Fitting an antibody Fv to ClpS

This site on ClpS, the ATP-dependent Clp protease adapter protein from Cyanophyceae, poses a problem of mixed chemistry. Methionines and aromatic rings, which are favorable to bury, share a surface with acidic side chains, which are costly to take out of water. A binder must accommodate both. All structures and binding effects described here are computed, and none has been measured.

Target sequence: MSTSISTIEKPSVSTVRKIAPRYRVLLHNDDFNSMEYVVEALIETVPSLTAPQAIDIMMQTHNTGIGLVIVCEMEHAEFYCEGLKGKGLTSTIEPEE

Starting Fv: VH: EVQLQESGPSLVKPSQTLSLTCSVTGDTSLFLGWSWIRKFPGNKLEYMGYIDLIGDTYYHPSLKSRISITRDTSKNQHYLQLSSVTTEDTATYYCANTSRGYWGEGTLVTVSA VL: DIVLTQSPATLSVTPGDSVSLSCRASQSVRFHLHWYQQKSHESPRLLIKYATTRLSGIPSRFSGSGSGTDFTLSINSVETEDFGMYFCQQVIGYTSTFGGGTKLEIK

The predicted pose of the binder on its target:
Amino acid sequence: MSTSISTIEKPSVSTVRKIAPRYRVLLHNDDFNSMEYVVEALIETVPSLTAPQAIDIMMQTHNTGIGLVIVCEMEHAEFYCEGLKGKGLTSTIEPEE
Amino acid sequence: EVQLQESGPSLVKPSQTLSLTCSVTGDTSLFLGWSWIRKFPGNKLEYMGYIDLIGDTYYHPSLKSRISITRDTSKNQHYLQLSSVTTEDTATYYCANTSRGYWGEGTLVTVSA
Amino acid sequence: DIVLTQSPATLSVTPGDSVSLSCRASQSVRFHLHWYQQKSHESPRLLIKYATTRLSGIPSRFSGSGSGTDFTLSINSVETEDFGMYFCQQVIGYTSTFGGGTKLEIK
Repeated sequence: MSTSISTIEKPSVSTVRKIAPRYRVLLHNDDFNSMEYVVEALIETVPSLTAPQAIDIMMQTHNTGIGLVIVCEMEHAEFYCEGLKGKGLTSTIEPEE
Repeated sequence: EVQLQESGPSLVKPSQTLSLTCSVTGDTSLFLGWSWIRKFPGNKLEYMGYIDLIGDTYYHPSLKSRISITRDTSKNQHYLQLSSVTTEDTATYYCANTSRGYWGEGTLVTVSA
Repeated sequence: DIVLTQSPATLSVTPGDSVSLSCRASQSVRFHLHWYQQKSHESPRLLIKYATTRLSGIPSRFSGSGSGTDFTLSINSVETEDFGMYFCQQVIGYTSTFGGGTKLEIK
């Protein structure tokens, strides 16, 4: 039989990436770091964030206790989380789904 | 470039309220709040207080009963009021964002009868 | 109130000397400490933020070190334009305090 379209095919590289688990990097509120420091730490740790995005994350964290920093693959999420903790912030990761 | 400029009277009588304005020009979208700092004769600096981007204020405990910091975001201005002044309040007053290192030129206020 | 004690109060040096300025906090401020220079009739100039980070445009002869309660500003090979006042500022949380300052003057 043809190994054609009607058979189960190996997912493409793009499809595999979409299936791979993604992680939320979370920032937790604390009373020790100023708003300006939090924004600076976010921009330095996660260079894809713009200043407006970092400000929004800081405000979310301040107002609700938790801010979503970024959603990315596990290796990057661990790197960002450790970077934020290294700057004296409280950060965790969790699976997106 | 962001610039800060203090304005207000240079002479205030004892027991009156000192009122200063900080006018900010330039792109303020990256600034999260503003401080007032004063420098006494003898080169001592005192951090007086801070107002953040949502309007919450944080004051030095020794000034809490006499200080008010407010803002008008539509004018890019923020204001200092210090009530019941004495000659010990004579100082150069600065508005600033100390996290990013931006300071006004400062304005000398003398409290004298 | 977090008290910052700067020492010495005055340093008299010759250009070319290397110096260290001390700032001691009454309780831990972790790394939340800034260093300023203020010359006569000028506004304070931020040199070092968060204990060790030199701002853009600040000469490399300036460096900051320390954490917790003990902090040092180092100036390697003082130049004539470096004379003036130096202040530390703790920036932990939303309120702040300054040290009493160190005057760096020509010998």

Binder residues carry the prefix VH or VL, and residues without a prefix belong to the target. Numbering is sequential along each chain. Each trial mutates the parent sequence, the best design up to that point.

Trial 1 combines VH L32K, VL R30Y, VL K49S and VL G93Q, and the Fv is predicted to bind far more weakly. In the parent, VH L32 lies among M35, E36, V39 and I55, while VL K49 forms a salt bridge with E40. Burying a charge and removing an ion pair could both be costly, but the variant cannot be placed reliably, so the cause is uncertain. The parent stays.

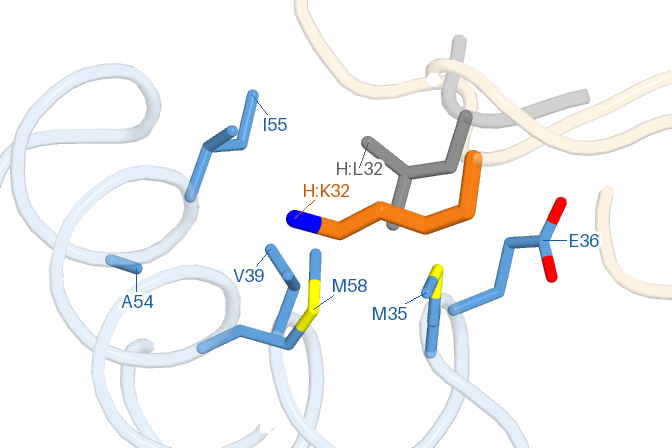
VH L32K, overlaid on the parent's pose near M35, E36, V39 and I55, with the old side chain gray, the new one orange and target residues blue. Only one of the repeated predictions is pictured each time, with dashes for its possible hydrogen bonds; the discussion ignores those that don't recur across predictions.

Trial 2 makes VH R100K and VL I92V, giving a binder expected to be much tighter than the parent sequence. The smaller valine settles against F32, which isoleucine only grazed, while neither residue at VH 100 holds a steady contact. A closer fit at F32 is a plausible explanation, though the mutations are not tested separately. Both are carried forward.

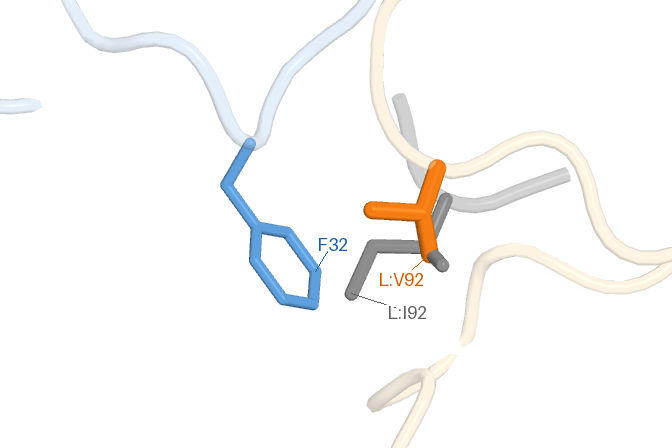
VL I92V beside target F32.

Under VH I54F and VL H32F, in trial 3, the modelled interface becomes far weaker. VH F54 reaches M35 and H62 as well as M59. However, VL H32 had touched F32, N33 and Y37 and hydrogen-bonded to N33, and its replacement, lacking ring nitrogens, keeps only Y37. The added nonpolar contact apparently cannot repay such losses. Neither mutation is kept.

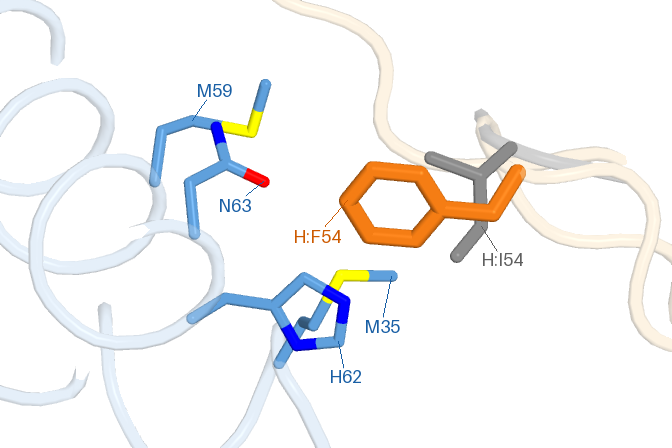
VH I54F near M35, M59 and H62, with the parent overlaid on the new pose.

Trial 4, VH L32G with VH L53E, seems to hurt predicted binding. Glycine gives up the leucine's broad contact, although VH F31 partly fills in. The new glutamate trades M59 for M35 and lies near E36, where like charges should repel. Either change could be responsible, and both are dropped.

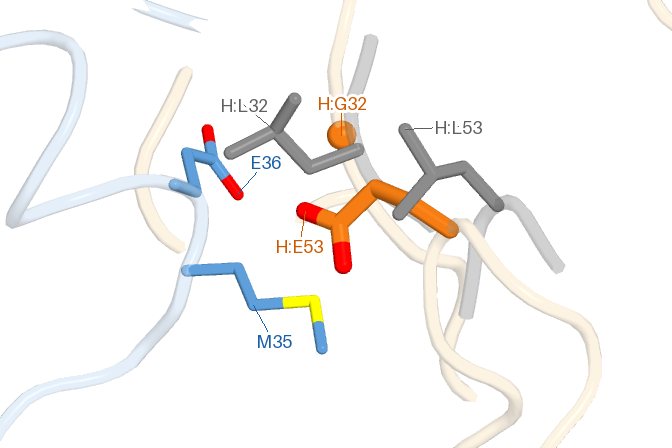
VH L32G and VH L53E near M35 and E36, with the parent overlaid on the new pose.

In trial 5, the binder bearing VL R30N and VL V91Y underperforms the parent sequence in the predictions. The mutated positions keep their contacts, with F32 and faintly with S34, respectively. Elsewhere, hydrogen bonds form to D31 and E40, while VL H32 loses its packing against N33. These mixed changes do not clearly explain the result, and the parent stands.

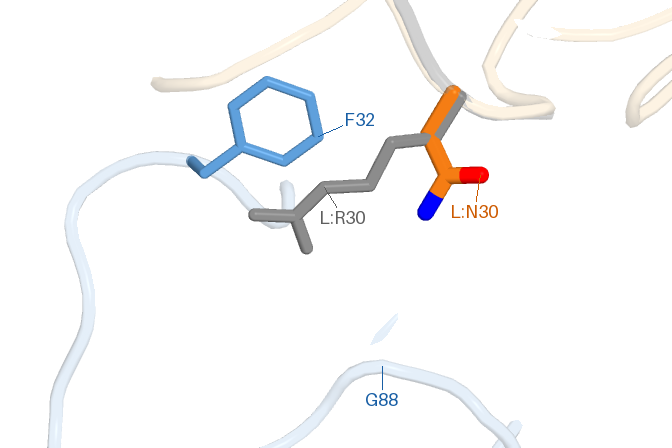
VL R30N beside target F32 and G88.

Trial 6 introduces VL R30W, VL F31L, VL H32Y and VL Y94W, computed to be a probable large impairment. The original residues cover F32, N33, M35 and Y37, with hydrogen bonds to N33 and H62. Larger rings may crowd this surface, but no dependable structure emerges to show it. The set is discarded.

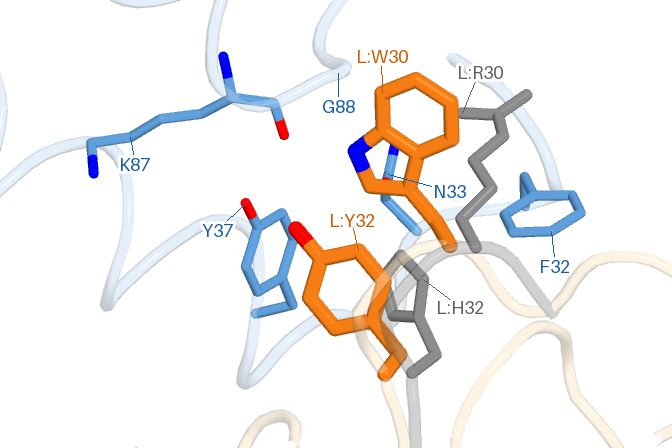
VL H32Y and VL R30W, overlaid on the parent's pose near F32, N33, Y37 and G88.

Following VL Y94N, in trial 7, the Fv is predicted to bind more strongly. Tyrosine had rested on M35 and hydrogen-bonded to H62, whereas the shorter asparagine bonds to the backbone of M35. VH K100 also gains a salt bridge with E36. The gain belongs to this single mutation, though it may act through either new contact. VL N94 joins the parent sequence.

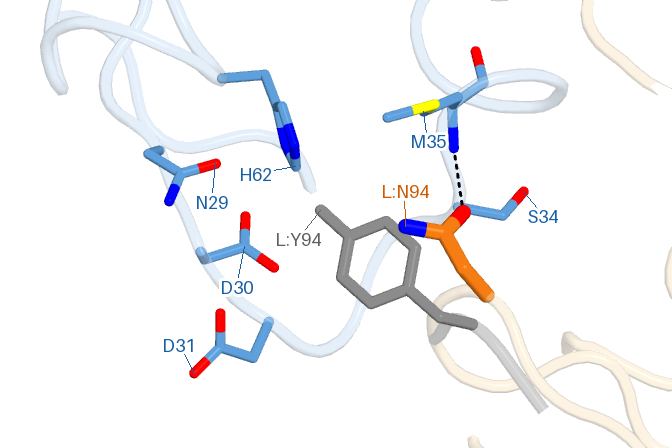
VL Y94N among D31, S34, M35 and H62.

Trial 8 pairs VH Y50E with VL V92W, giving a binder expected to be much looser. The glutamate finds no steady partner where tyrosine had skimmed the acidic E36. Tryptophan still meets F32, but VL R30 and VL H32 lose their hold on that ring, suggesting that its bulk displaces its neighbors. Neither mutation is retained.

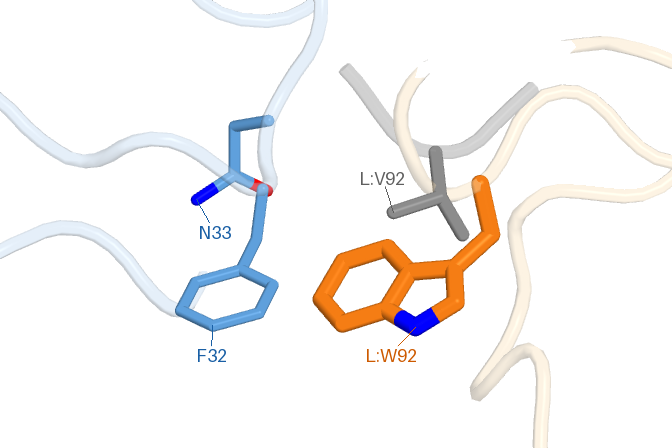
VL V92W beside target F32 and N33.

Under trial 9's VH L32F, VL R30Q, VL G93N and VL N94H, the modelled interface becomes far weaker. Phenylalanine loses the leucine's contacts with M35 and M58, and histidine touches M35 without bonding to its backbone. VL Q30 keeps F32, and VL N93 adds a bond to the backbone of D31. The losses around M35 may outweigh that addition. The parent is unchanged.

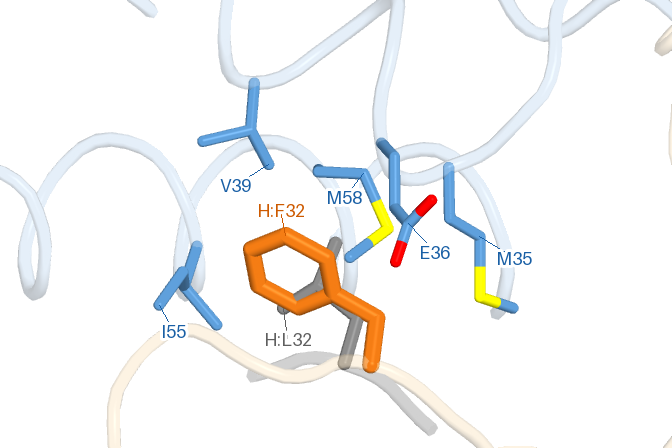
VH L32F among M35, E36, V39, I55 and M58.

Trial 10, comprising VH I54A, VH D56E, VH S99N and VL F31N, seems to help predicted binding. Glutamate, a carbon longer than aspartate, reaches H62 with a hydrogen bond, and VH N99 bonds to E40 while staying against E36. Meanwhile, VH A54 and VL N31 surrender most of the contact with M59 and Y37. The polar gains plausibly dominate, although no mutation can be credited alone. All four are carried forward.

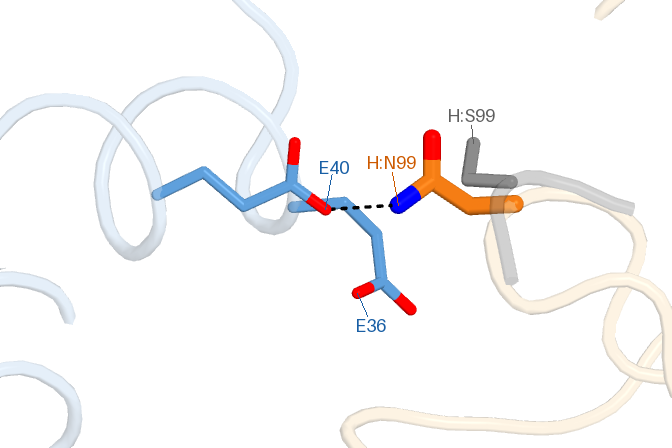
VH S99N beside E36 and E40.

In trial 11, the binder bearing VH L30V, VL N31G, VL Y50P and VL V91A is predicted to fall far short of the parent sequence. Valine largely loses the leucine's contact with A51 and P52, and neither glycine nor proline engages Y37. The bond from VH N99 to E40 also disappears. Shortening so many side chains probably leaves too little touching the target, and the set is dropped.

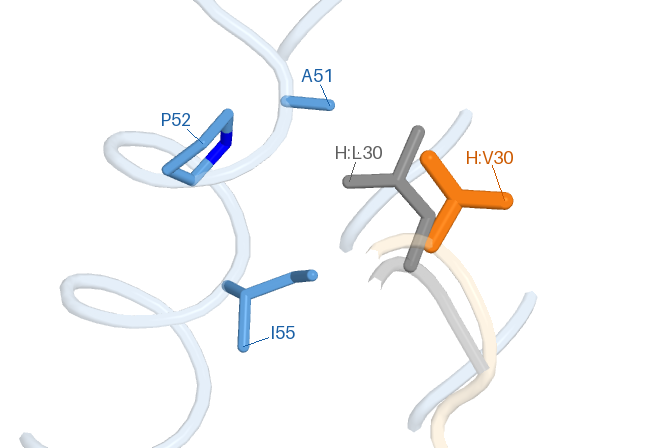
VH L30V near A51, P52 and I55.

Trial 12 tests VL Y50A alone, a probable impairment by computation. Alanine cannot reach Y37, against which the tyrosine lay, and VH N99 again loses its bond to E40. The ring therefore appears both to cover Y37 and to support a polar contact made by the other chain. The tyrosine stays.

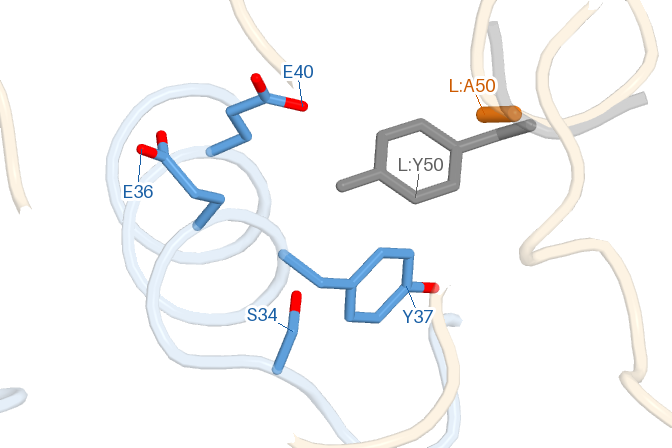
VL Y50A near S34, E36, Y37 and E40.

Following VH L32F, VH N99H, VL R30K and VL N31R, in trial 13, predicted binding is far weaker. This time phenylalanine keeps the leucine's partners, and arginine adds bonds to Y37 and the backbone of K87. Yet histidine lacks the bond to E40, VH L30 leaves A51 and P52, and VH L53 leaves M59. The larger ring may be accommodated at its neighbors' expense. None of the mutations is kept.

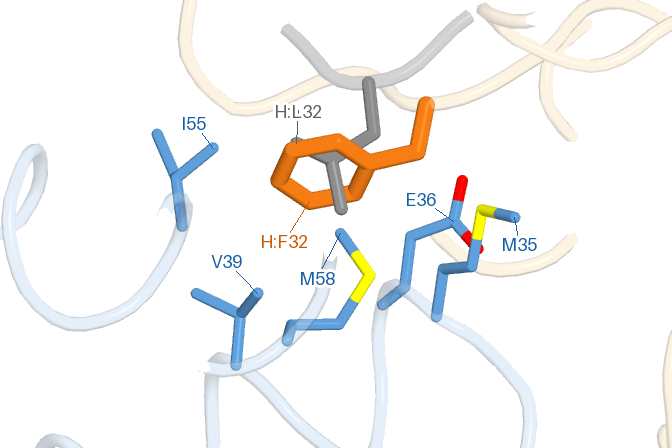
VH L32F surrounded by M35, E36, V39, I55 and M58.

Trial 14 makes VL V29I, giving a binder expected to be on par with the parent sequence. Either side chain only brushes F32, so the extra carbon seems to have little to do. A bond from VL R30 to the backbone of G88 appears without evident benefit. The parent keeps its valine.

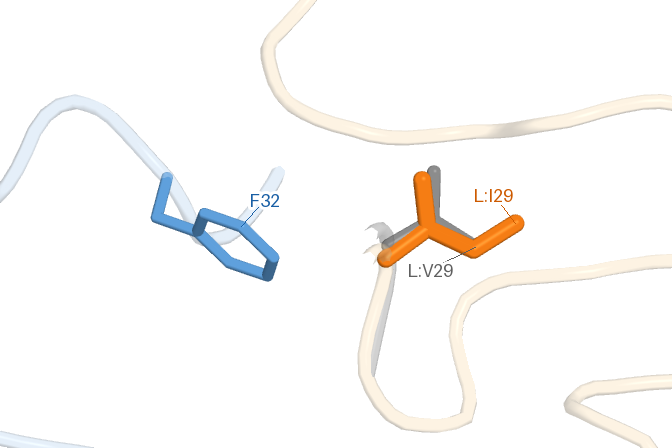
VL V29I beside target F32.

Under trial 15's VH Y58F, VH N97V, VH N99A and VL N31R, the modelled interface becomes weaker. Valine and alanine cannot replace the asparagines' hydrogen bonds to E36 and E40, which probably leaves those acids less well satisfied. Arginine engages Y37 but approaches the positive K87, and VH F58 makes no lasting contact. The parent is retained.

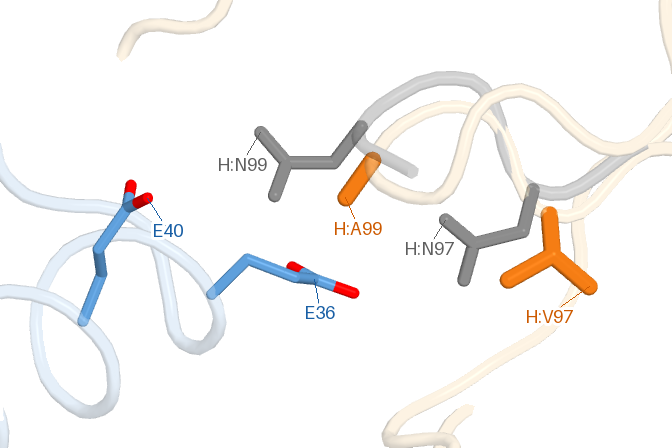
VH N99A and VH N97V beside E36 and E40.

Trial 16, VH L32Y with VH E56N, seems to hurt predicted binding greatly. Tyrosine preserves the leucine's contacts and adds a bond to E36. VH N56 loses the bond to H62, though VH Y58 supplies another, and VH N99 loses its bond to E40. These exchanges do not readily explain so large a decline. Both mutations are rejected.

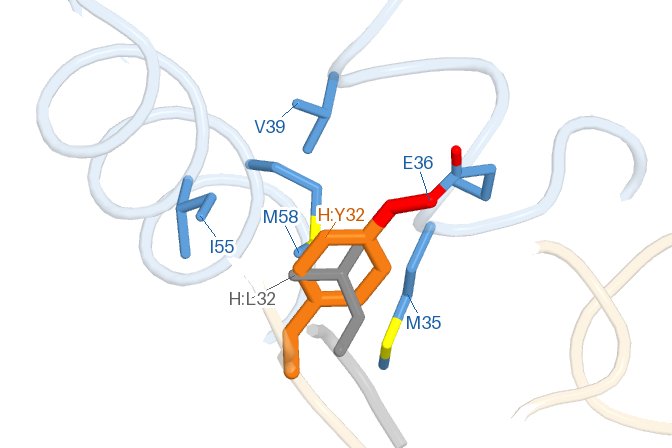
VH L32Y among M35, E36, V39, I55 and M58.

The best design overall is thus the product of trial 10. It carries VH I54A, VH D56E, VH S99N, VH R100K, VL F31N, VL I92V and VL Y94N. Its interface is modelled with confidence, and its predicted binding is far better than that of the starting Fv.

Final Fv: VH: EVQLQESGPSLVKPSQTLSLTCSVTGDTSLFLGWSWIRKFPGNKLEYMGYIDLAGETYYHPSLKSRISITRDTSKNQHYLQLSSVTTEDTATYYCANTNKGYWGEGTLVTVSA VL: DIVLTQSPATLSVTPGDSVSLSCRASQSVRNHLHWYQQKSHESPRLLIKYATTRLSGIPSRFSGSGSGTDFTLSINSVETEDFGMYFCQQVVGNTSTFGGGTKLEIK

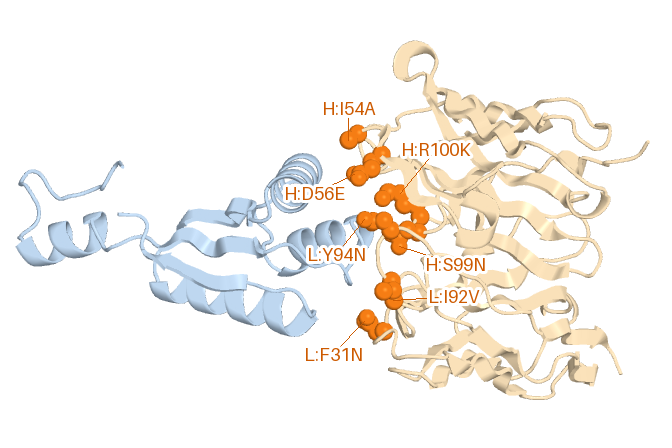
The final complex, with the target pale blue, the binder pale orange and side chains that differ from the start as orange spheres.

On this target, the predictions favor a compact nonpolar center with polar partners around it. Leucine at VH 32 covers M35, V39, I55 and M58, flanked by VH L30 on A51 and P52 and VH L53 on M59. The acids E36 and E40 are best met by amides and positive charges, here VH N97, VH N99, VH K100 and VL K49, while glutamate at VH 56 reaches H62. In VL, the favored residues are tyrosine at 50 against Y37, histidine at 32 bonding to N33, valine at 92 against F32 and asparagine at 94 bonding to the M35 backbone. Of these preferences, only VL Y50 and VL N94 rest on single mutations.

The predictions argue against stripping hydrogen-bond donors from the acids, placing a carboxylate near E36 or removing the ring at VL 50. Every variant that replaces VH L32, VL R30 or VL H32 also fares worse, though always with other mutations present. Larger aromatic side chains deserve particular caution, since the contacts they add here tend to come with losses elsewhere.